# Mutating a nanobody against an ASCH domain-containing protein

The target is an ASCH domain-containing protein from Lactobacillaceae.

Target sequence: MDIRLDDELFEKISAGTKTVEVFLNDDQMKHFGVGDTLAIHRASNEDDYILTSAWSIKKCRSIAEVYQKFSEKAVGLSSKELARLYPAEKVKRHGLLAIKIKLLKPNYE

Starting nanobody, numbered sequentially along the chain: QVQLVESGGGLVQPGRSLRLSCAASGYDISNDDVAWYRQAPGKQRELVASIDDDGDTNYADSVKGRFTISRDNGKNTVYLQMNSLKPEDTAVYYCNVINPDYWGQGTQVTVSS

Predicted complex (target, then binder):
């Protein structure tokens, strides 16, 4: 699954500080599961991407429930910023997925 | 020195069970997220199971109902109980501390008649 993130959020994933991605639990996500790959592209240069593994998926009924489970640092967005991405009516209708991600790197040991 | 050492792999017949262990030394894993990955020849490394610091578990669809991840923080060890093994489960199994991204060297599991 391929997604695009603004450069600031992309850098947070690359640095390892943003470890949680949040989606509406809508039809786009119905086939996404634990173990699936999330390819994250930098919005300013789509050739610059990070491969990640989804190792935990938690259903959340609200934005408040996301921040009961995960810090703003781990999500990379404040509660207000996340609320701007996902309108309250869609969150009520679909709910949210909070996905813990891990960067896929070769083991260079 | 941080080391993760996997053990318990081997050759088994289909339908049998194995229990993998991942023993950590030089690092206390009790507050960390730990995962098992596997890699078959010619395939990409794939997540099998994870356990977070709160004890929540997650499984790939291919292993749900057959595999169980657990931890014993008193022994600084994470386990993978693998039941009803199939030839498709043949792979090298790796233990991973997710952050700060430590890997073991892997243990071979071969499921064959």
């Amino acid at each position: 699954m391929d997604i695009r993130l603004d450069d600031e959020l992309f850098e947070k994933i690359s640095a390892g500080t943003k470890t949680v991605e949040v989606f509406l639990n809508d039809d786009q996500m119905k086939h996404f599961g634990v173990g699936d790959t999330l390819a994250i592209h930098r919005a300013s240069n789509e050739d610059d991407y990070i491969l990640t593994s989804a190792w935990s998926i938690k259903k959340c009924r609200s934005i408040a429930e996301v921040y009961q489970k995960f810090s703003e640092k781990a999500v990379g967005l404040s509660s207000k910023e996340l609320a701007r991405l996902y309108p309250a009516e869609k969150v009520k209708r679909h709910g949210l997925l909070a996905i813990k991600i891990k960067l896929l790197k070769p083991n260079y040991e | 020195q941080v080391q993760l050492v996997e053990s318990g792999g081997g050759l088994v017949q289909p339908g049998r069970s194995l229990r993998l262990s991942c023993a950590a030394s030089g690092y206390d894993i009790s507050n960390d997220d730990v995962a098992w990955y596997r890699q078959a020849p010619g395939k990409q490394r794939e997540l099998v199971a994870s356990i977070d610091d709160d004890g929540d578990t997650n499984y790939a669809d291919s292993v749900k109902g057959r595999f169980t991840i657990s931890r014993d923080n008193g022994k600084n060890t994470v386990y993978l109980q693998m039941n009803s093994l199939k030839p498709e489960d043949t792979a090298v199994y790796y233990c991973n501390v997710i952050n700060p991204d430590y890997w073991g060297q892997g243990t071979q599991v071969t499921v064959s008649s």

All structures and binding effects here are predicted by computation, not measured in a laboratory.

## Phenylalanine in place of Asn58

Problem: The binder's Asn58, in CDR2, touches target Val34 and hydrogen-bonds to target Ser56. Is phenylalanine here predicted to improve on the starting sequence?

Solution: No, it is a large step backward, and the start remains the parent sequence. No reliable pose emerges, so the loss of the hydrogen-bonding amide is only a possible cause.

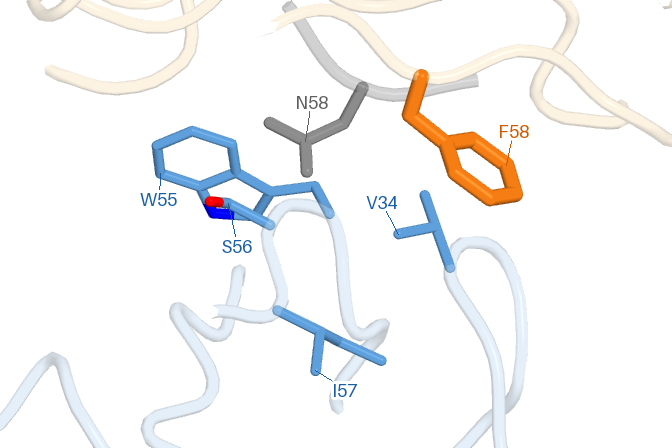
Phenylalanine (orange) in place of Asn58 (gray), with target Val34, Trp55, Ser56 and Ile57 (blue). Only one of the repeated predictions is pictured each time, with dashes for its possible hydrogen bonds; the text goes by what most predictions agree on, which may be fewer bonds.

## Alanine in place of Ser50, tryptophan in place of Ile98, arginine in place of Asp101

Problem: Binder Ser50 hydrogen-bonds to the backbone of target Trp55. In CDR3, Ile98 touches target Trp55 and Lys102, and Asp101 forms a salt bridge with that lysine. Is predicted binding preserved, improved or reduced following these mutations?

Solution: Sharply reduced, with no dependable pose, so the variant is dropped. Arginine may repel the lysine, but the three effects cannot be separated.

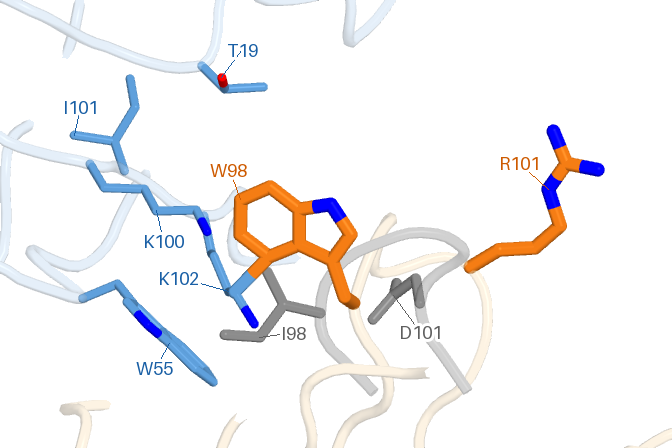
Tryptophan in place of Ile98 and arginine in place of Asp101, with target Trp55, Lys100 and Lys102.

## Glutamate in place of Ile98

Problem: Binder Ile98 rests against target Trp55 and Lys102. Is the glutamate version expected to bind better than the parent sequence?

Solution: No, they are about on par, and the parent sequence stays. The pose shifts, and Glu98 touches target Lys102 without a salt bridge. Binder Asp33 gains a bridge to that lysine while Asp101 loses its own, and binder Asp52 loses target Lys100. Gains and losses may cancel.

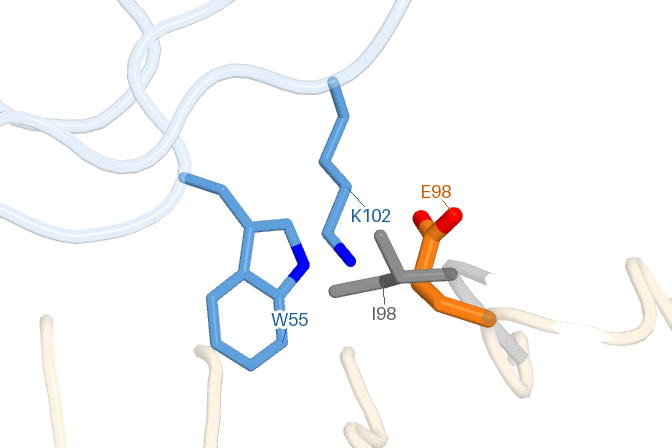
Glutamate in place of Ile98, with target Trp55 and Lys102.

## Alanine in place of Val34, glutamate in place of Asp52, phenylalanine in place of Asn58

Problem: The binder's Val34, in CDR1, makes no steady contact. Its Asp52 touches target Trp55 and pairs with Lys58 and Lys100, while its Asn58 meets target Val34 and Ser56. Is this variant a predicted improvement?

Solution: Yes, and it becomes the parent sequence. Glu52 keeps both salt bridges and hydrogen-bonds to target Ser56. Phe58 lies across target Val34, Ser56, Ile57 and Lys58, while Ala34 has no steady contact. Since phenylalanine alone fares badly, its companions seem to accommodate or offset it.

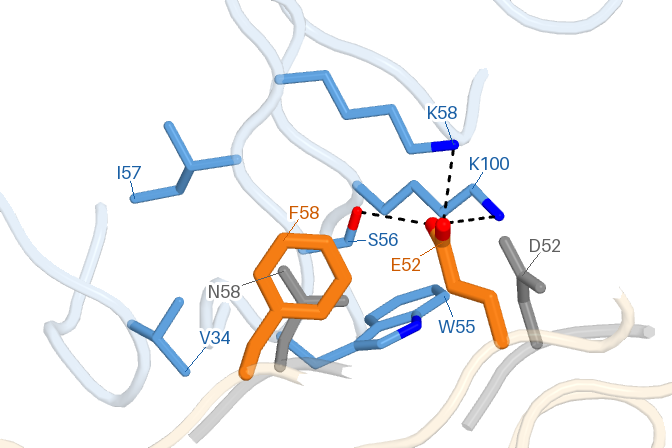
Phenylalanine in place of Asn58 and glutamate in place of Asp52, with target Val34, Ser56, Lys58 and Lys100.

## Threonine in place of Asp33

Problem: Binder Asp33, in CDR1, now forms a salt bridge with target Lys100. Does threonine preserve, improve or reduce modelled binding?

Solution: It greatly reduces it and is discarded. The variant has no convincing pose, plausibly because a neutral hydroxyl cannot replace the charge pairing.

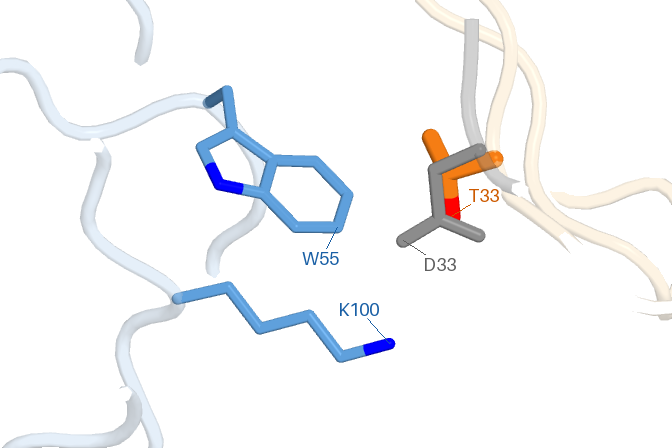
Threonine in place of Asp33, with target Trp55 and Lys100.

## Threonine in place of Asp101

Problem: Binder Asp101 pairs with target Lys102. Is the threonine version predicted to be the better binder?

Solution: No, it is a poorer one, so aspartate stays. Thr101 only grazes the lysine, and the missing salt bridge probably explains the decline.

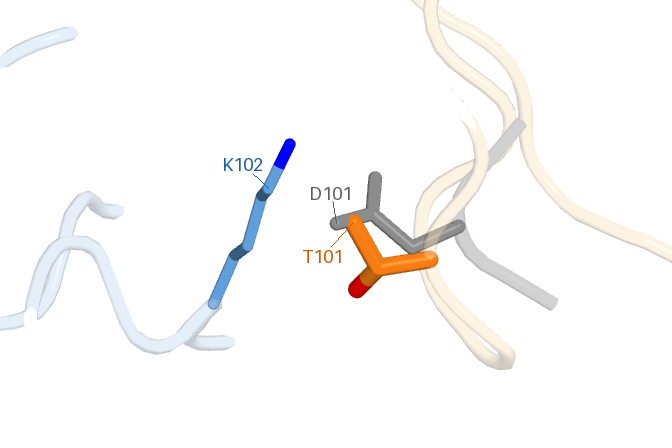
Threonine in place of Asp101, with target Lys102.

## Phenylalanine in place of Asp33

Problem: Binder Asp33 offers its charge to target Lys100. Is an aromatic ring here computed to be an improvement?

Solution: No, it is a major setback and is not kept. No trustworthy pose is found. As with threonine, removing the negative charge is a likely cause.

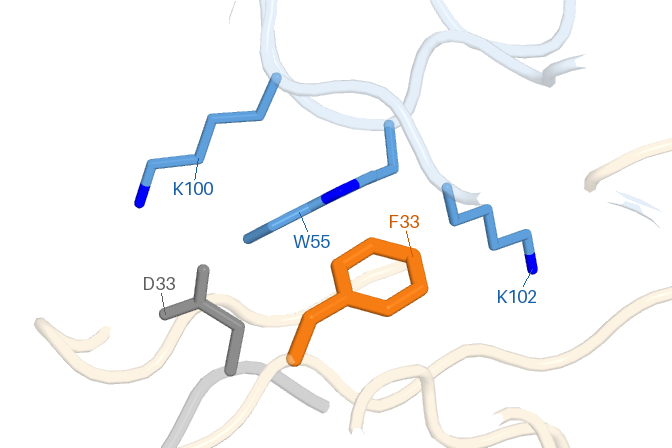
Phenylalanine in place of Asp33, with target Trp55, Lys100 and Lys102.

## Tyrosine in place of Asn96

Problem: Binder Asn96, in CDR3, only brushes target Lys102. Is predicted binding preserved, improved or reduced with tyrosine?

Solution: Heavily reduced, so asparagine remains. Tyr96 and binder Ala35 both reach target Trp55, but framework Tyr37 and Leu47 lose target Lys102 and Val34, respectively. The bulky ring may disturb the surrounding fit.

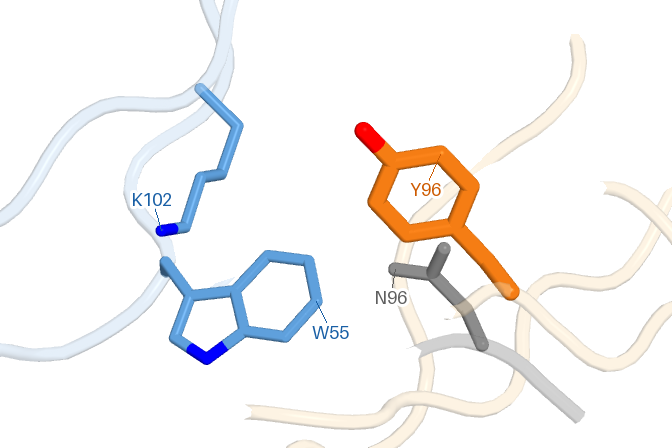
Tyrosine in place of Asn96, with target Trp55 and Lys102.

## Glutamate in place of Asp33, tryptophan in place of Asp54, tyrosine in place of Phe58

Problem: Binder Asp33 and Asp54 pair with target Lys100 and Lys58, respectively, and Phe58 covers target Val34 and Ser56 through Lys58. Is this version expected to bind better?

Solution: No, it is far poorer and is set aside. Without a reliable pose the cause is uncertain, although tryptophan does remove an acid that faces a lysine.

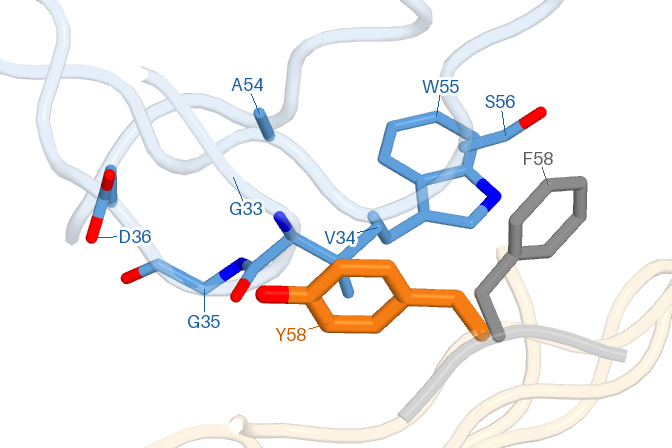
Tyrosine in place of Phe58, overlaid on the parent sequence's pose, with target Val34, Gly35, Trp55 and Ser56.

## Asparagine in place of Glu52

Problem: Binder Glu52, in CDR2, bridges target Lys58 and Lys100 and hydrogen-bonds to Ser56. Is asparagine a predicted improvement?

Solution: No, it is a long step backward, and glutamate stays. No credible pose appears. Asparagine is shorter and uncharged, so it presumably serves neither lysine well.

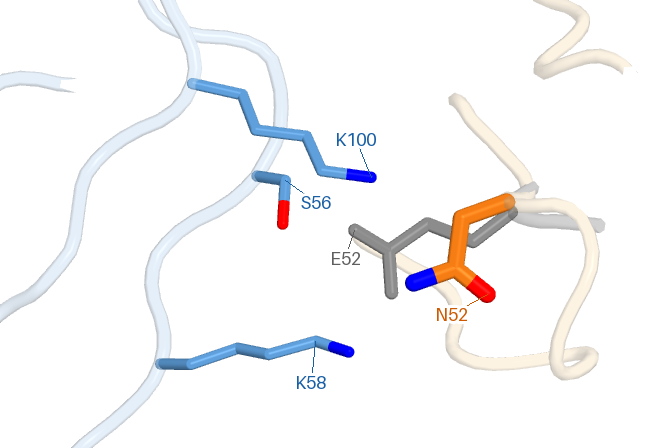
Asparagine in place of Glu52, overlaid on the parent sequence's pose, with target Ser56, Lys58 and Lys100.

## Threonine in place of Phe58, tryptophan in place of Asn96, methionine in place of Ile98

Problem: In the binder, Phe58 spans target Val34 and Ser56 through Lys58, Asn96 grazes target Lys102, and Ile98 touches target Trp55. Do these mutations preserve, improve or reduce computed binding?

Solution: They reduce it, and none is kept. Trp96 meets target Trp55 and Lys102, and Met98 still touches Trp55, but Thr58 retains only target Val34. Lost packing in CDR2 may outweigh the gains, which include framework contacts with target Ser53 and Leu104.

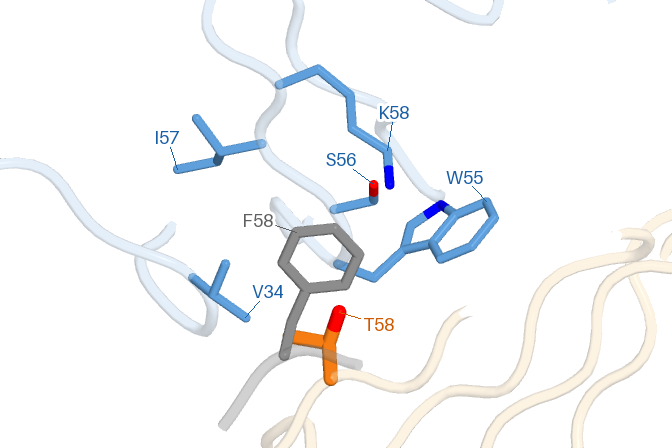
Threonine in place of Phe58, with target Val34, Ser56, Ile57 and Lys58.

## Glutamate in place of Ile98, in the current parent sequence

Problem: Binder Ile98 rests on target Trp55, in a nanobody that now carries Ala34, Glu52 and Phe58. Is the glutamate version predicted to bind better?

Solution: Yes, and it becomes the parent sequence. Glu98 touches and hydrogen-bonds to target Trp55 and bridges Lys100 and Lys102, although binder Glu52 gives up its bonds to target Ser56 and Lys100. The same mutation is neutral in the starting sequence, which suggests that this background positions the acid better.

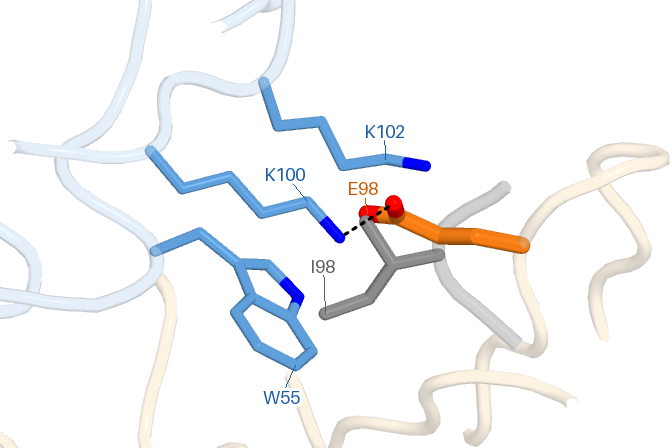
Glutamate in place of Ile98, with target Trp55, Lys100 and Lys102.

## Glutamate in place of Asp56

Problem: Binder Asp56, in CDR2, has no steady target contact at this stage. Is glutamate a predicted improvement?

Solution: Yes, and it is carried forward. Glu56 only just reaches target Lys58. A longer acid may attract that lysine more effectively, but so faint a contact does not settle the reason.

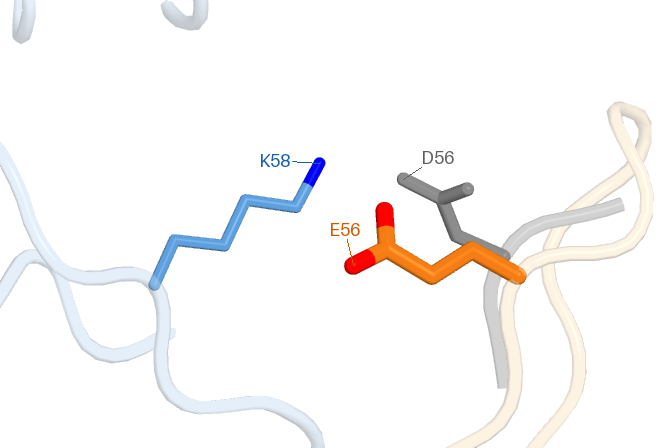
Glutamate in place of Asp56, with target Lys58.

## Aspartate in place of Glu98

Problem: Binder Glu98 pairs with target Lys100 and Lys102. Is modelled binding preserved, improved or reduced with the shorter acid?

Solution: Greatly reduced, so glutamate stays. Asp98 keeps both bridges and touches target Trp55, while binder Glu52 loses that ring. Shorter reach may strain the fit, but the contacts hardly explain so large a drop.

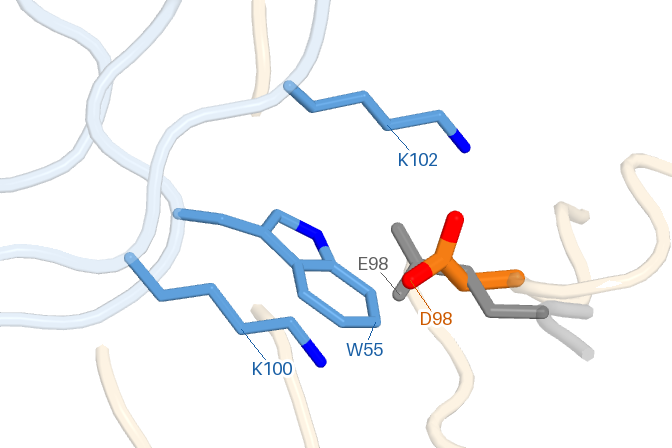
Aspartate in place of Glu98, with target Trp55, Lys100 and Lys102.

## Isoleucine in place of Ala35

Problem: Binder Ala35, in CDR1, lightly touches target Trp55. Is the isoleucine version expected to be the better binder?

Solution: No, it is much poorer and is dropped. Ile35 presses against Trp55, and binder Glu52 regains target Ser56 and Lys100, but Glu98 loses its bridge to Lys100. The added bulk may shift how the target sits.

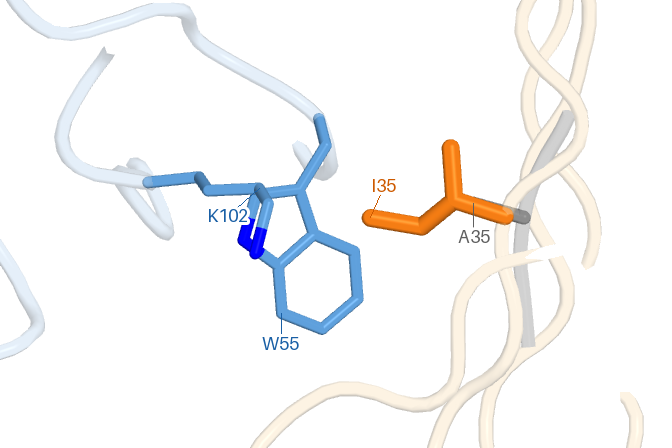
Isoleucine in place of Ala35, with target Trp55 and Lys102.

## Tyrosine in place of Phe58, tyrosine in place of Asn96, aspartate in place of Glu98

Problem: In the binder, Phe58 touches target Val34, Ser56 and Lys58, Asn96 brushes target Lys102, and Glu98 bridges target Lys100 and Lys102. Is this variant a predicted improvement?

Solution: No, it falls far behind, and the parent sequence stands. Tyr58 hydrogen-bonds to target Lys58 and Tyr96 meets target Trp55, but Asp98 bridges only Lys102, and binder Asp101 loses its bridge. Tyr96 and Asp98 each do harm alone, so Tyr58 need not be responsible.

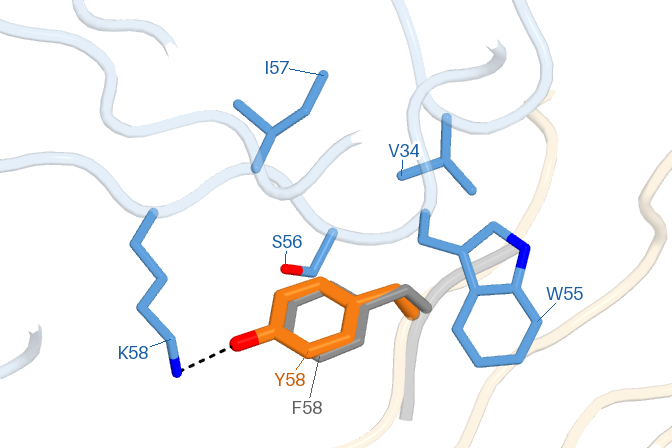
Tyrosine in place of Phe58, with target Val34, Ser56 and Lys58.

## Glutamine in place of Tyr102

Problem: Binder Tyr102, in CDR3, makes no lasting target contact. Does glutamine preserve, improve or reduce predicted binding?

Solution: It reduces it, so tyrosine stays. Gln102 makes no lasting contact either, yet binder Glu98 loses its bridge to target Lys102, and contacts around target Trp55 rearrange. The effect is probably indirect, perhaps through the shape of CDR3.

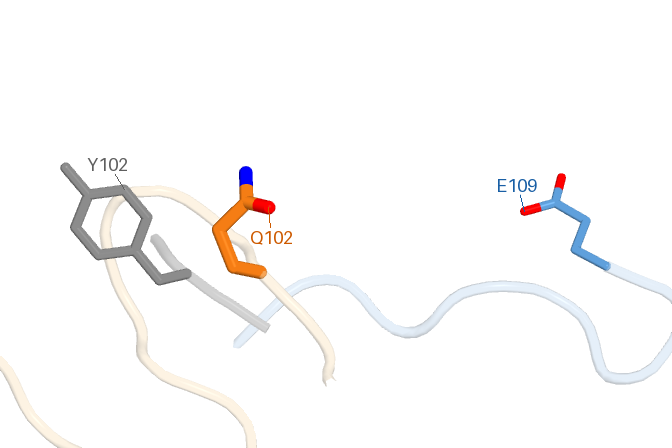
Glutamine in place of Tyr102, with target Glu109.

## The resulting nanobody

The best design is the variant that introduces glutamate in place of Asp56, and it also carries Ala34, Glu52, Phe58 and Glu98. It is predicted to bind far better than the start, with moderate confidence in the modelled interface.

Final sequence: QVQLVESGGGLVQPGRSLRLSCAASGYDISNDDAAWYRQAPGKQRELVASIEDDGETFYADSVKGRFTISRDNGKNTVYLQMNSLKPEDTAVYYCNVENPDYWGQGTQVTVSS

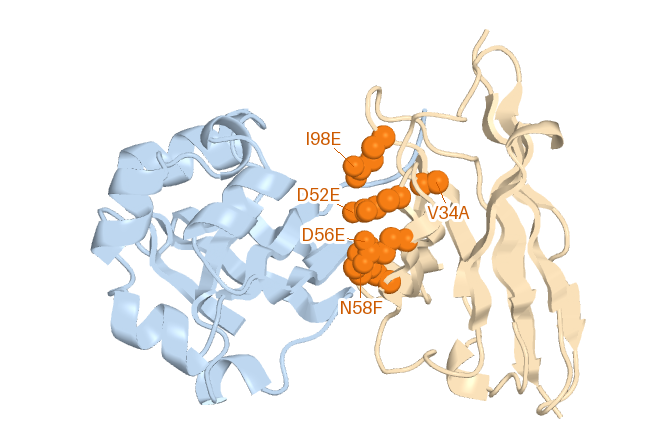
The final complex, with the target pale blue, the binder pale orange and the mutated side chains as orange spheres.

## What this target wants from a binder

The predictions favor acids facing the target's lysines: binder Asp33 at Lys100, Glu52 at Lys58, Glu98 at Lys100 and Lys102, and Asp101 at Lys102. Length matters too, since glutamate outperforms aspartate at binder positions 56 and 98.

The favored design surrounds target Trp55 with binder Asp33, Leu47, Ser50 and Glu52, with Ser50 hydrogen-bonding to its backbone. Binder Gln44 touches target Leu104, and the Phe58 ring covers target Val34, Ser56 and Lys58. Context counts, because Phe58 enters successfully only alongside Ala34 and Glu52, and Glu98 helps only once those are present.

The predictions argue against neutralizing binder positions 33, 52 or 101, adding bulk at 35 or 96, and putting glutamine in place of Tyr102. They favor keeping the salt bridges around target Trp55 intact over crowding more side-chain bulk against its ring.